# Mutating a nanobody against a GYD family protein

The target was a GYD family protein: MKTFILLTKLSADTARQIKDRAKLGRNWLEQVKEKCPEVKFVAHYALLGEYDFLDIYEAPDEETAAKVSMISLANGAFQAQSLIAIPYKRFLELTDEISKQGMIV

The starting nanobody, numbered sequentially like the target, was: QLQLVESGGGLVQAGGSLRLSCTASGRTLDMGWFRQGPGKEREFVALITGRGGSTYYADSVKGRFTISRDNAKNTLYLQMNSLKSEDTAVYYCAAVRRGKGYSGIKVYWGKGTRVTVSS

Co-folded model of the target and the binder:
């Protein structure tokens, strides 16, 4: 399982429909559960800035993450990019391995 | 950057058919069609997955439109049958691919192709 961070930018018209945001989010989540049963959502945040939402989720591969992004576009998103993320403890383990291999100059 | 170029738009009479194409400059994962009608927000039309080729359609086009892809040509298609005046829109191709250096998943949009359905 891999961790992804989904950054969502809603279209202007969808963003103006504040009354329907809970319904929109519920519909999106239902579609992800139906079409991507392997996905586990970990956290959901509204952002104040360039993007509107940040979602942290686990998925087995990039093909599943691509489907999540396309479902977001189908549900009013204009942008829906996912970043690959690793836990910071795991990142530190990788840096130790790299240092032992002499790859860091 | 991935480039998406749509083609096949034009003027067609109601009840007619039209086939749109979208050629990608490289490999993609999922691909889809969206449209924006006059004075309307961009809306979902159809989606096809990269793995397994599963398809999904907006209710307004089910039974009339068929999405398909040719992975060898990096080309997405939309066969539009039984066209209605309500289908008049600019049709956009969207694609998802792995980012540079496995940096995640990125979304790309084409510039669109215009479809006009006359009564």
């Amino acid at each position: 399982m891999k961790t992804f961070i989904l950054l969502t930018k809603l279209s202007a018209d969808t963003a103006r429909q504040i009354k329907d945001r809970a319904k929109l989010g519920r519909n999106w989540l239902e579609q992800v559960k139906e079409k991507c049963p392997e996905v586990k959502f970990v956290a959901h945040y509204a952002l104040l800035g360039e993007y509107d939402f940040l979602d942290i989720y686990e998925a087995p591969d990039e093909e599943t993450a691509a489907k999540v992004s396309m479902i977001s576009l189908a549900n009013g998103a204009f942008q829906a990019q996912s970043l690959i993320a690793i836990p910071y403890k795991r990142f530190l383990e990788l840096t130790d391995e790299i240092s032992k291999q002499g790859m860091i100059v | 950057q991935l480039q998406l170029v749509e083609s096949g738009g034009g003027l067609v009479q109601a009840g007619g058919s039209l086939r749109l194409s979208c050629t990608a400059s490289g490999r993609t994962l999922d691909m889809g069609w969206f449209r924006q009608g006059p004075g309307k927000e961009r809306e979902f039309v159809a989606l096809i997955t990269g793995r397994g080729g599963s398809t999904y359609y907006a209710d307004s086009v089910k039974g009339r439109f068929t999405i398909s892809r040719d992975n060898a040509k990096n080309t997405l298609y939309l066969q539009m049958n039984s066209l209605k005046s309500e289908d008049t829109a600019v049709y956009y191709c969207a694609a998802v691919r792995r980012g540079k250096g496995y940096s995640g998943i990125k979304v790309y949009w084409g510039k669109g192709t215009r479809v006009t359905v006359s009564s």

Nothing here was measured, and every structure and outcome is a computed prediction.

Candidate 1. The binder was mutated from I to L at position 105, where isoleucine lay against target E62, A65 and S82 and shared a backbone hydrogen bond with S82. The variant's predicted binding outperformed the starting design's, making it the incumbent, the design to build on. Leucine kept those contacts. Binder Y56 gained a hydrogen bond to target K67 and binder V107 a backbone bond to target A80, while binder D30 left target M70. Moving the side-chain branch outward may have eased the backbone pairing.

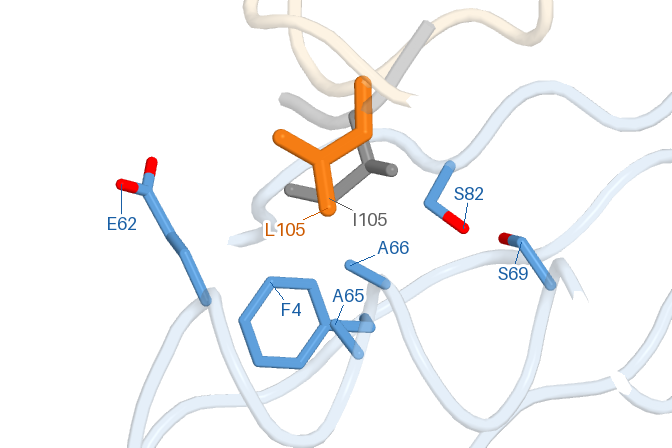
I to L at position 105 near target E62, A65 and S82, with the old side chain gray, the new one orange and target residues blue. Here and below, any dashes link polar atoms that lie close in one sampled model; the description keeps to bonds found in a majority of the models.

Candidate 2. R to F at position 98 replaced an arginine that formed a salt bridge with target E62. The variant showed far poorer predicted binding and was dropped. No reliable bound arrangement emerged, plausibly because phenylalanine cannot balance the glutamate's charge.

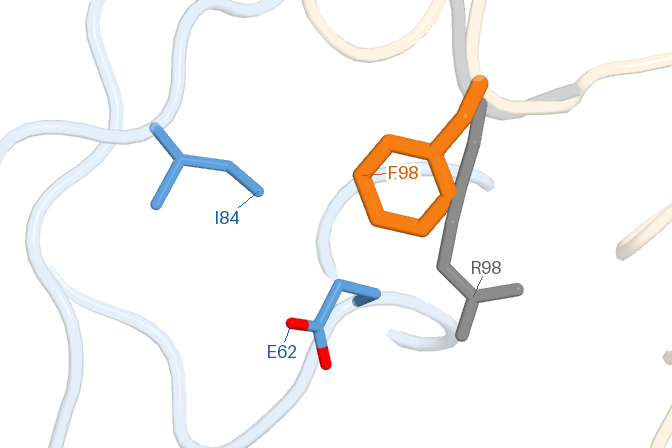
R to F at position 98, with target E62 and I84.

Candidate 3. G to S at position 53 altered a residue with no lasting target contact. According to the prediction, the binder was about as good as before at holding the target, and glycine stayed. Serine found no steady partner either, which may explain the tolerance, although binder R51 gained a salt bridge with target E63.

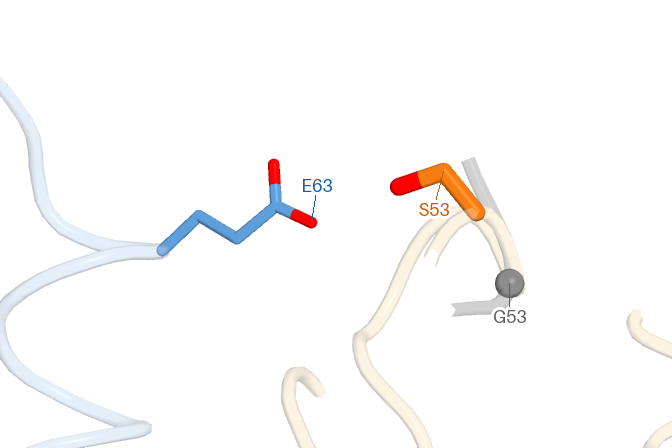
G to S at position 53, with target E63.

Candidate 4. L to Y at position 105 replaced the leucine resting on target E62, A65 and S82. Modelled binding trailed that of the incumbent, so leucine remained. Tyrosine kept the backbone bond but packed only against target E62, and binder R51 lost its packing against target E63. The ring was probably too bulky to sit as leucine had.

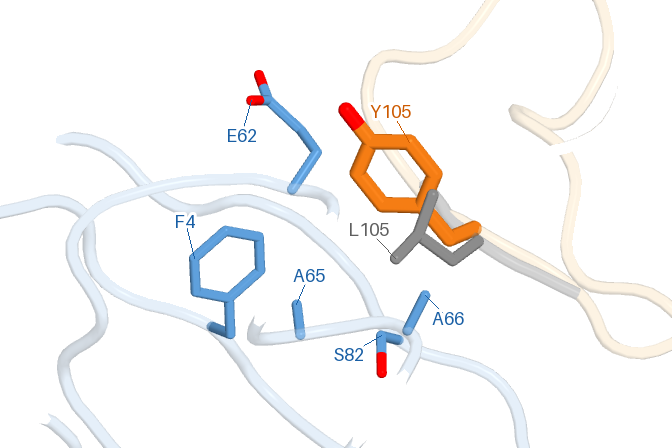
L to Y at position 105, with target E62, A65 and S82.

Candidate 5. D to R at position 30 reversed the charge of an aspartate that sat near the similarly charged target E63, touched A66 and hydrogen-bonded to the backbone of K67. The change seemed to hurt predicted binding severely and was discarded. The variant could not be placed with confidence. Arginine's length or its nearness to target K67 may have outweighed any attraction to E63.

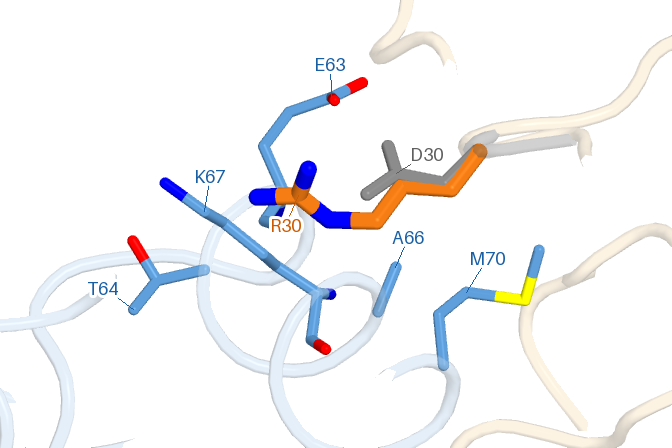
D to R at position 30, overlaid on the earlier design's pose, with target E63, A66, K67 and M70.

Candidate 6. M to W at position 31 came with A to L at position 94 and G to Y at position 104. Binder M31 had grazed target M70, binder A94 target M70 and L73, and binder G104 target S82 and L83. In predicted binding the variant greatly underperformed the incumbent, which stood. There was no dependable model of the complex. Every mutation added bulk, so crowding was plausible, but none could be singled out.

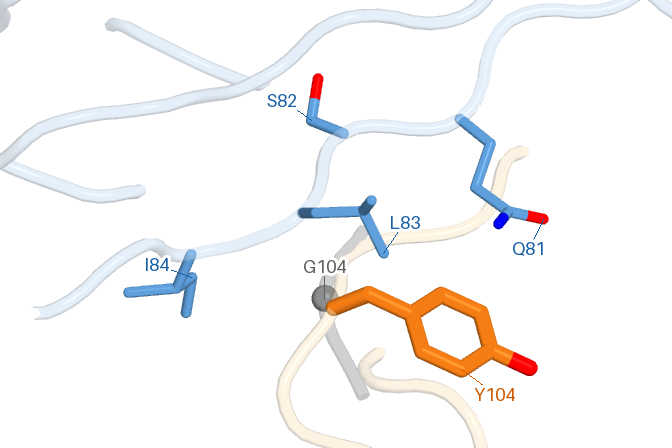
G to Y at position 104, with target Q81, S82, L83 and I84.

Candidate 7. This combined R to H at position 51, R to N at position 98 and L to H at position 105. The old residues respectively contacted target E63, formed the salt bridge with E62, and lay against E62, A65 and S82. The variant showed much poorer computed binding and was set aside. Its placement was uncertain. Losing the salt bridge may have contributed, as in candidate 2.

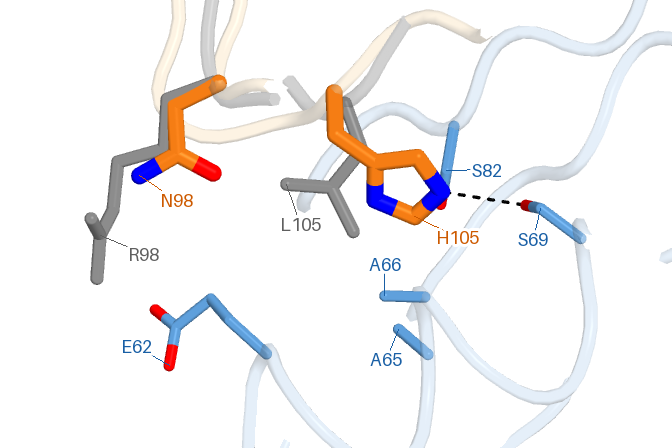
L to H at position 105 and R to N at position 98, with target E62, A65 and S82.

Candidate 8. R to T at position 98, Y to S at position 102 and L to S at position 105 were made together. Binder R98 and L105 both met target E62, the leucine also reaching A65 and S82, while binder Y102 had no steady partner. According to the prediction, the binder became far worse at holding the target, and nothing was kept. No trustworthy pose resulted. Small polar side chains probably could not replace the charge pairing and nonpolar packing.

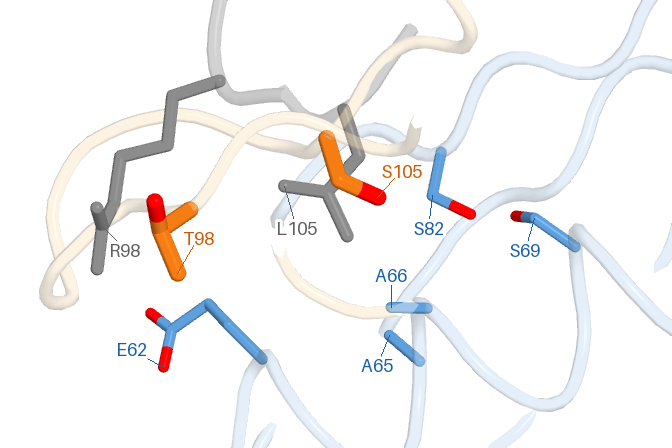
L to S at position 105 and R to T at position 98, with target E62, A65 and S82.

Candidate 9. R to N at position 51 shortened a residue that met target E63 through packing and a backbone hydrogen bond. Predicted binding resembled that of the incumbent, which was retained. Asparagine only brushed E63, suggesting that the arginine's contacts there contributed little.

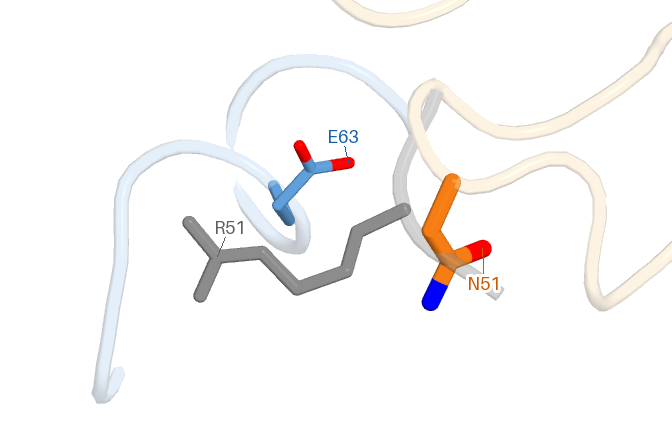
R to N at position 51, with target E63.

Candidate 10. G to K at position 50 accompanied A to L at position 94 and K to H at position 106. The glycine had skimmed target E63, the alanine had skimmed M70 and L73, and the lysine had leaned on Q81. The changes seemed to hurt modelled binding badly and were rejected. No convincing complex was obtained. Candidate 6 also carried L94, hinting at limited room there, but that mutation was never tested alone.

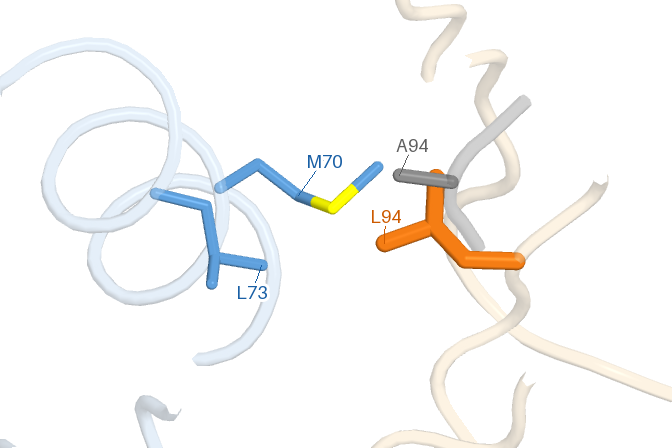
A to L at position 94, with target M70 and L73.

Candidate 11. R to A at position 97 trimmed an arginine with no persistent target contact. The variant outperformed the incumbent in predicted binding and took its place. Alanine made no steady contact either, though binder E41 gained a hydrogen bond to target Q17. The contacts did not clearly explain the gain, which may have come from a change in how the binder's loop sat.

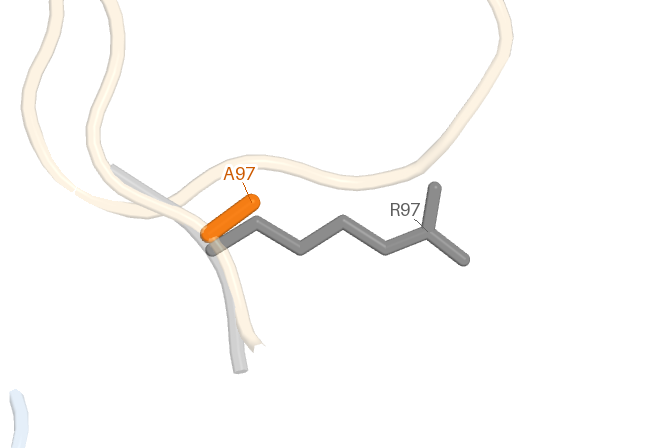
R to A at position 97, with no target residue near enough to draw.

Candidate 12. D to Y at position 30 replaced the aspartate beside target E63, A66 and the K67 backbone. The variant showed far poorer predicted binding, and aspartate stayed. Tyrosine spread across target E63, A66, K67 and M70, but the hydrogen bond to the K67 backbone vanished, as did the backbone bond between binder V107 and target A80. The ring may have wedged the binder out of position despite touching more of the target.

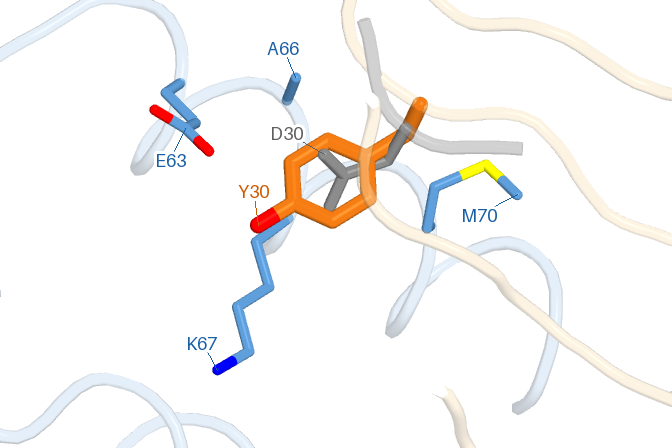
D to Y at position 30, with target E63, A66, K67 and M70.

Candidate 13. L to I at position 105, K to E at position 106 and V to T at position 107 changed a continuous stretch. Leucine had touched target E62, A65 and S82, lysine Q81, and valine L73 and A80. According to the prediction, the binder held the target about equally well, so the incumbent remained. Isoleucine traded target E62 for A66, glutamate hydrogen-bonded to Q81, and threonine kept valine's packing while bonding to the A80 backbone. Binder F34 reached target M70, and binder E41 lost target Q17. Gains and losses may have cancelled.

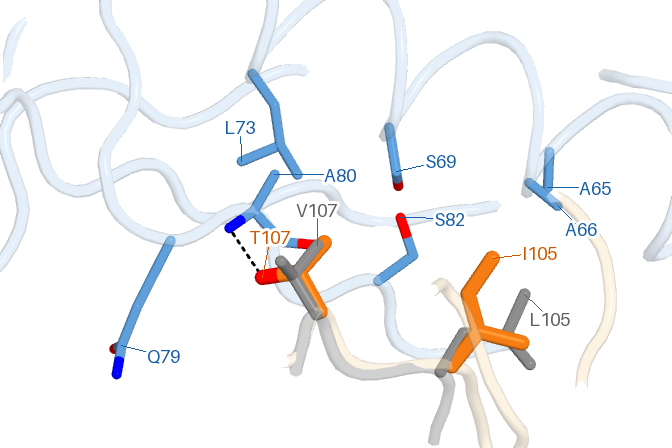
L to I at position 105 and V to T at position 107, with target A65, A66, L73, A80 and S82.

Candidate 14. D to L at position 30 joined R to K at position 51 and S to Q at position 103. Aspartate had adjoined target E63, A66 and K67, arginine had contacted E63 and formed a salt bridge with D61, and serine had made a backbone hydrogen bond to Q81. Computed binding trailed that of the incumbent, and the set was dropped. Leucine lay against target A66, K67 and M70 without aspartate's hydrogen bond, while lysine and glutamine kept only the backbone bonds. Packing shifted elsewhere too, with binder L29 leaving target A66 and binder T49 reaching target E63. The lost polar contacts may have mattered, but no mutation was isolated.

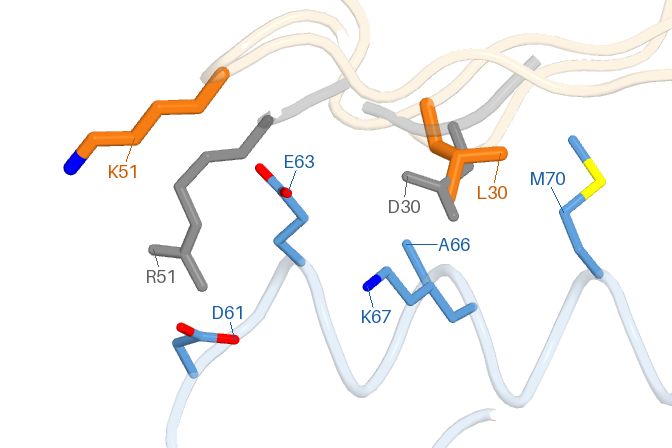
D to L at position 30 and R to K at position 51, with target D61, E63, A66, K67 and M70.

Candidate 15. L to S at position 105, now on its own, shrank the side chain touching target E62, A65 and S82. The change seemed to hurt predicted binding and was not kept. Serine preserved the backbone bond to S82 but none of the packing, suggesting that this site rewards nonpolar filling as well as backbone pairing.

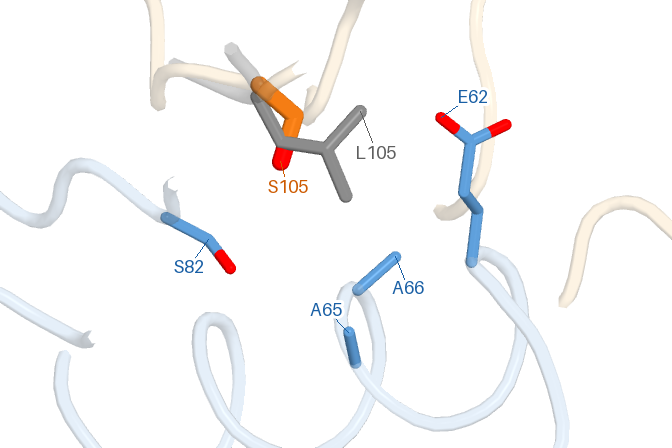
L to S at position 105, with target E62, A65, A66 and S82.

Candidate 16. L to F at position 29 came with Y to S at position 56 and V to T at position 107. Leucine had rested on target E63 and A66, tyrosine on K35 and K67 (hydrogen-bonding to the latter), and valine on L73 and A80. The variant's predicted binding outperformed the incumbent's, and all three mutations were carried forward. Phenylalanine extended the packing to target E62, serine hydrogen-bonded to K35, and threonine behaved as in candidate 13. Binder D30 moved from target E63, A66 and K67 onto M70, which binder F34 also reached. Broader helix coverage or reduced charge repulsion may have helped, but the credit belonged to the set.

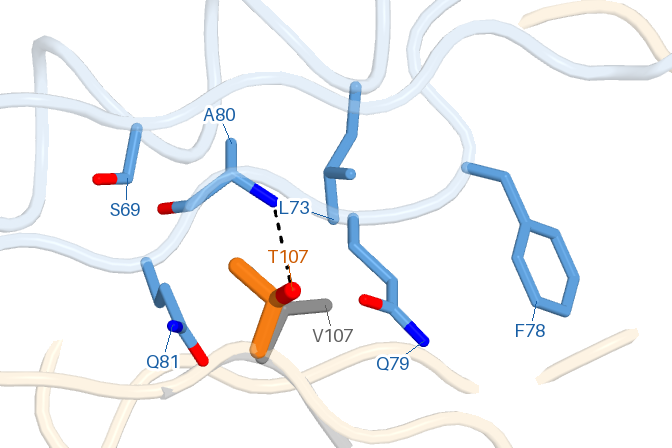
V to T at position 107, with target L73, F78 and A80.

Candidate 17. S to Y at position 56 was combined with S to G at position 103 and K to Q at position 106. Binder S56 had hydrogen-bonded to target K35, while binder S103 and K106 lightly touched target S82 to I84 and Q81, respectively. The variant showed essentially unchanged predicted binding and was not adopted. Tyrosine regained its contacts with target K35 and K67, glutamine lay against Q81, and glycine had no steady partner. Binder D30 regained target A66 and K67, while binder L105 lost target E62. The tie suggested that serine was not essential at position 56.

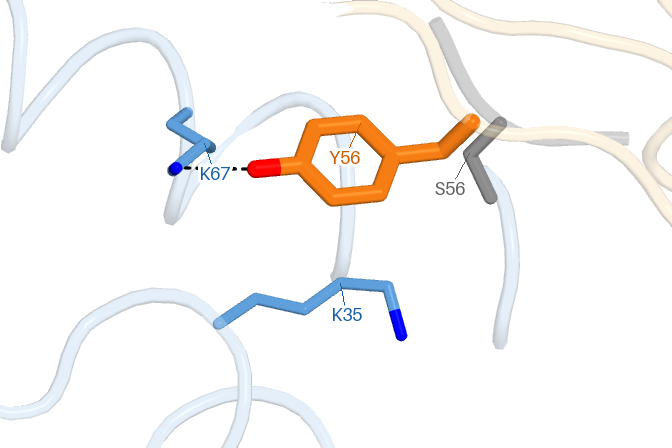
S to Y at position 56, with target K35 and K67.

The best design overall was candidate 16, with a confidently modelled interface and far better predicted binding than the start. It carried L to F at position 29, Y to S at position 56, R to A at position 97, I to L at position 105 and V to T at position 107.

Its sequence was: QLQLVESGGGLVQAGGSLRLSCTASGRTFDMGWFRQGPGKEREFVALITGRGGSTSYADSVKGRFTISRDNAKNTLYLQMNSLKSEDTAVYYCAAVARGKGYSGLKTYWGKGTRVTVSS

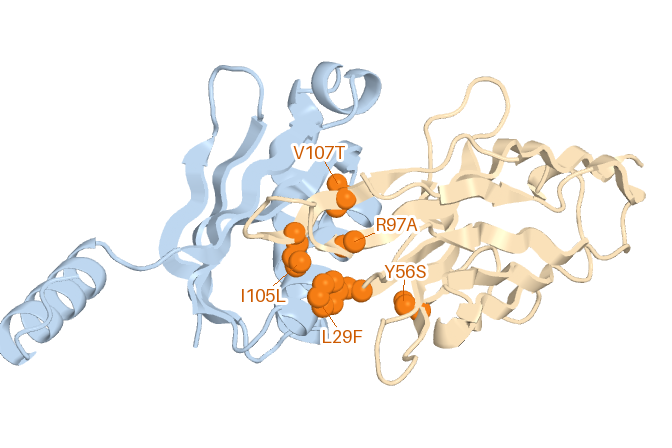
The final complex, with the target pale blue, the binder pale orange and side chains that differ from the start as orange spheres.

The predictions favored a binder that covered the target helix from E62 to A74 and hydrogen-bonded along the neighboring strand. Binder F29, F34, F44, L47, V96 and W109 supplied nonpolar cover, although only position 29 among them was varied. Binder positions 105, 107 and 109 bonded to the target backbone at S82, A80 and F78.

The clearest predicted preferences in the binder were arginine at 98, opposite target E62, and a medium-sized aliphatic side chain at 105, where leucine beat isoleucine, tyrosine and serine. Alanine was preferred to arginine at 97. F29, S56 and T107 were favored as a group, while 51 tolerated asparagine and 53 serine. The predictions argued against giving up the salt bridge at 98, replacing D30 with something larger, or adding bulk at several lightly contacting positions at once, as in the sets containing leucine at 94.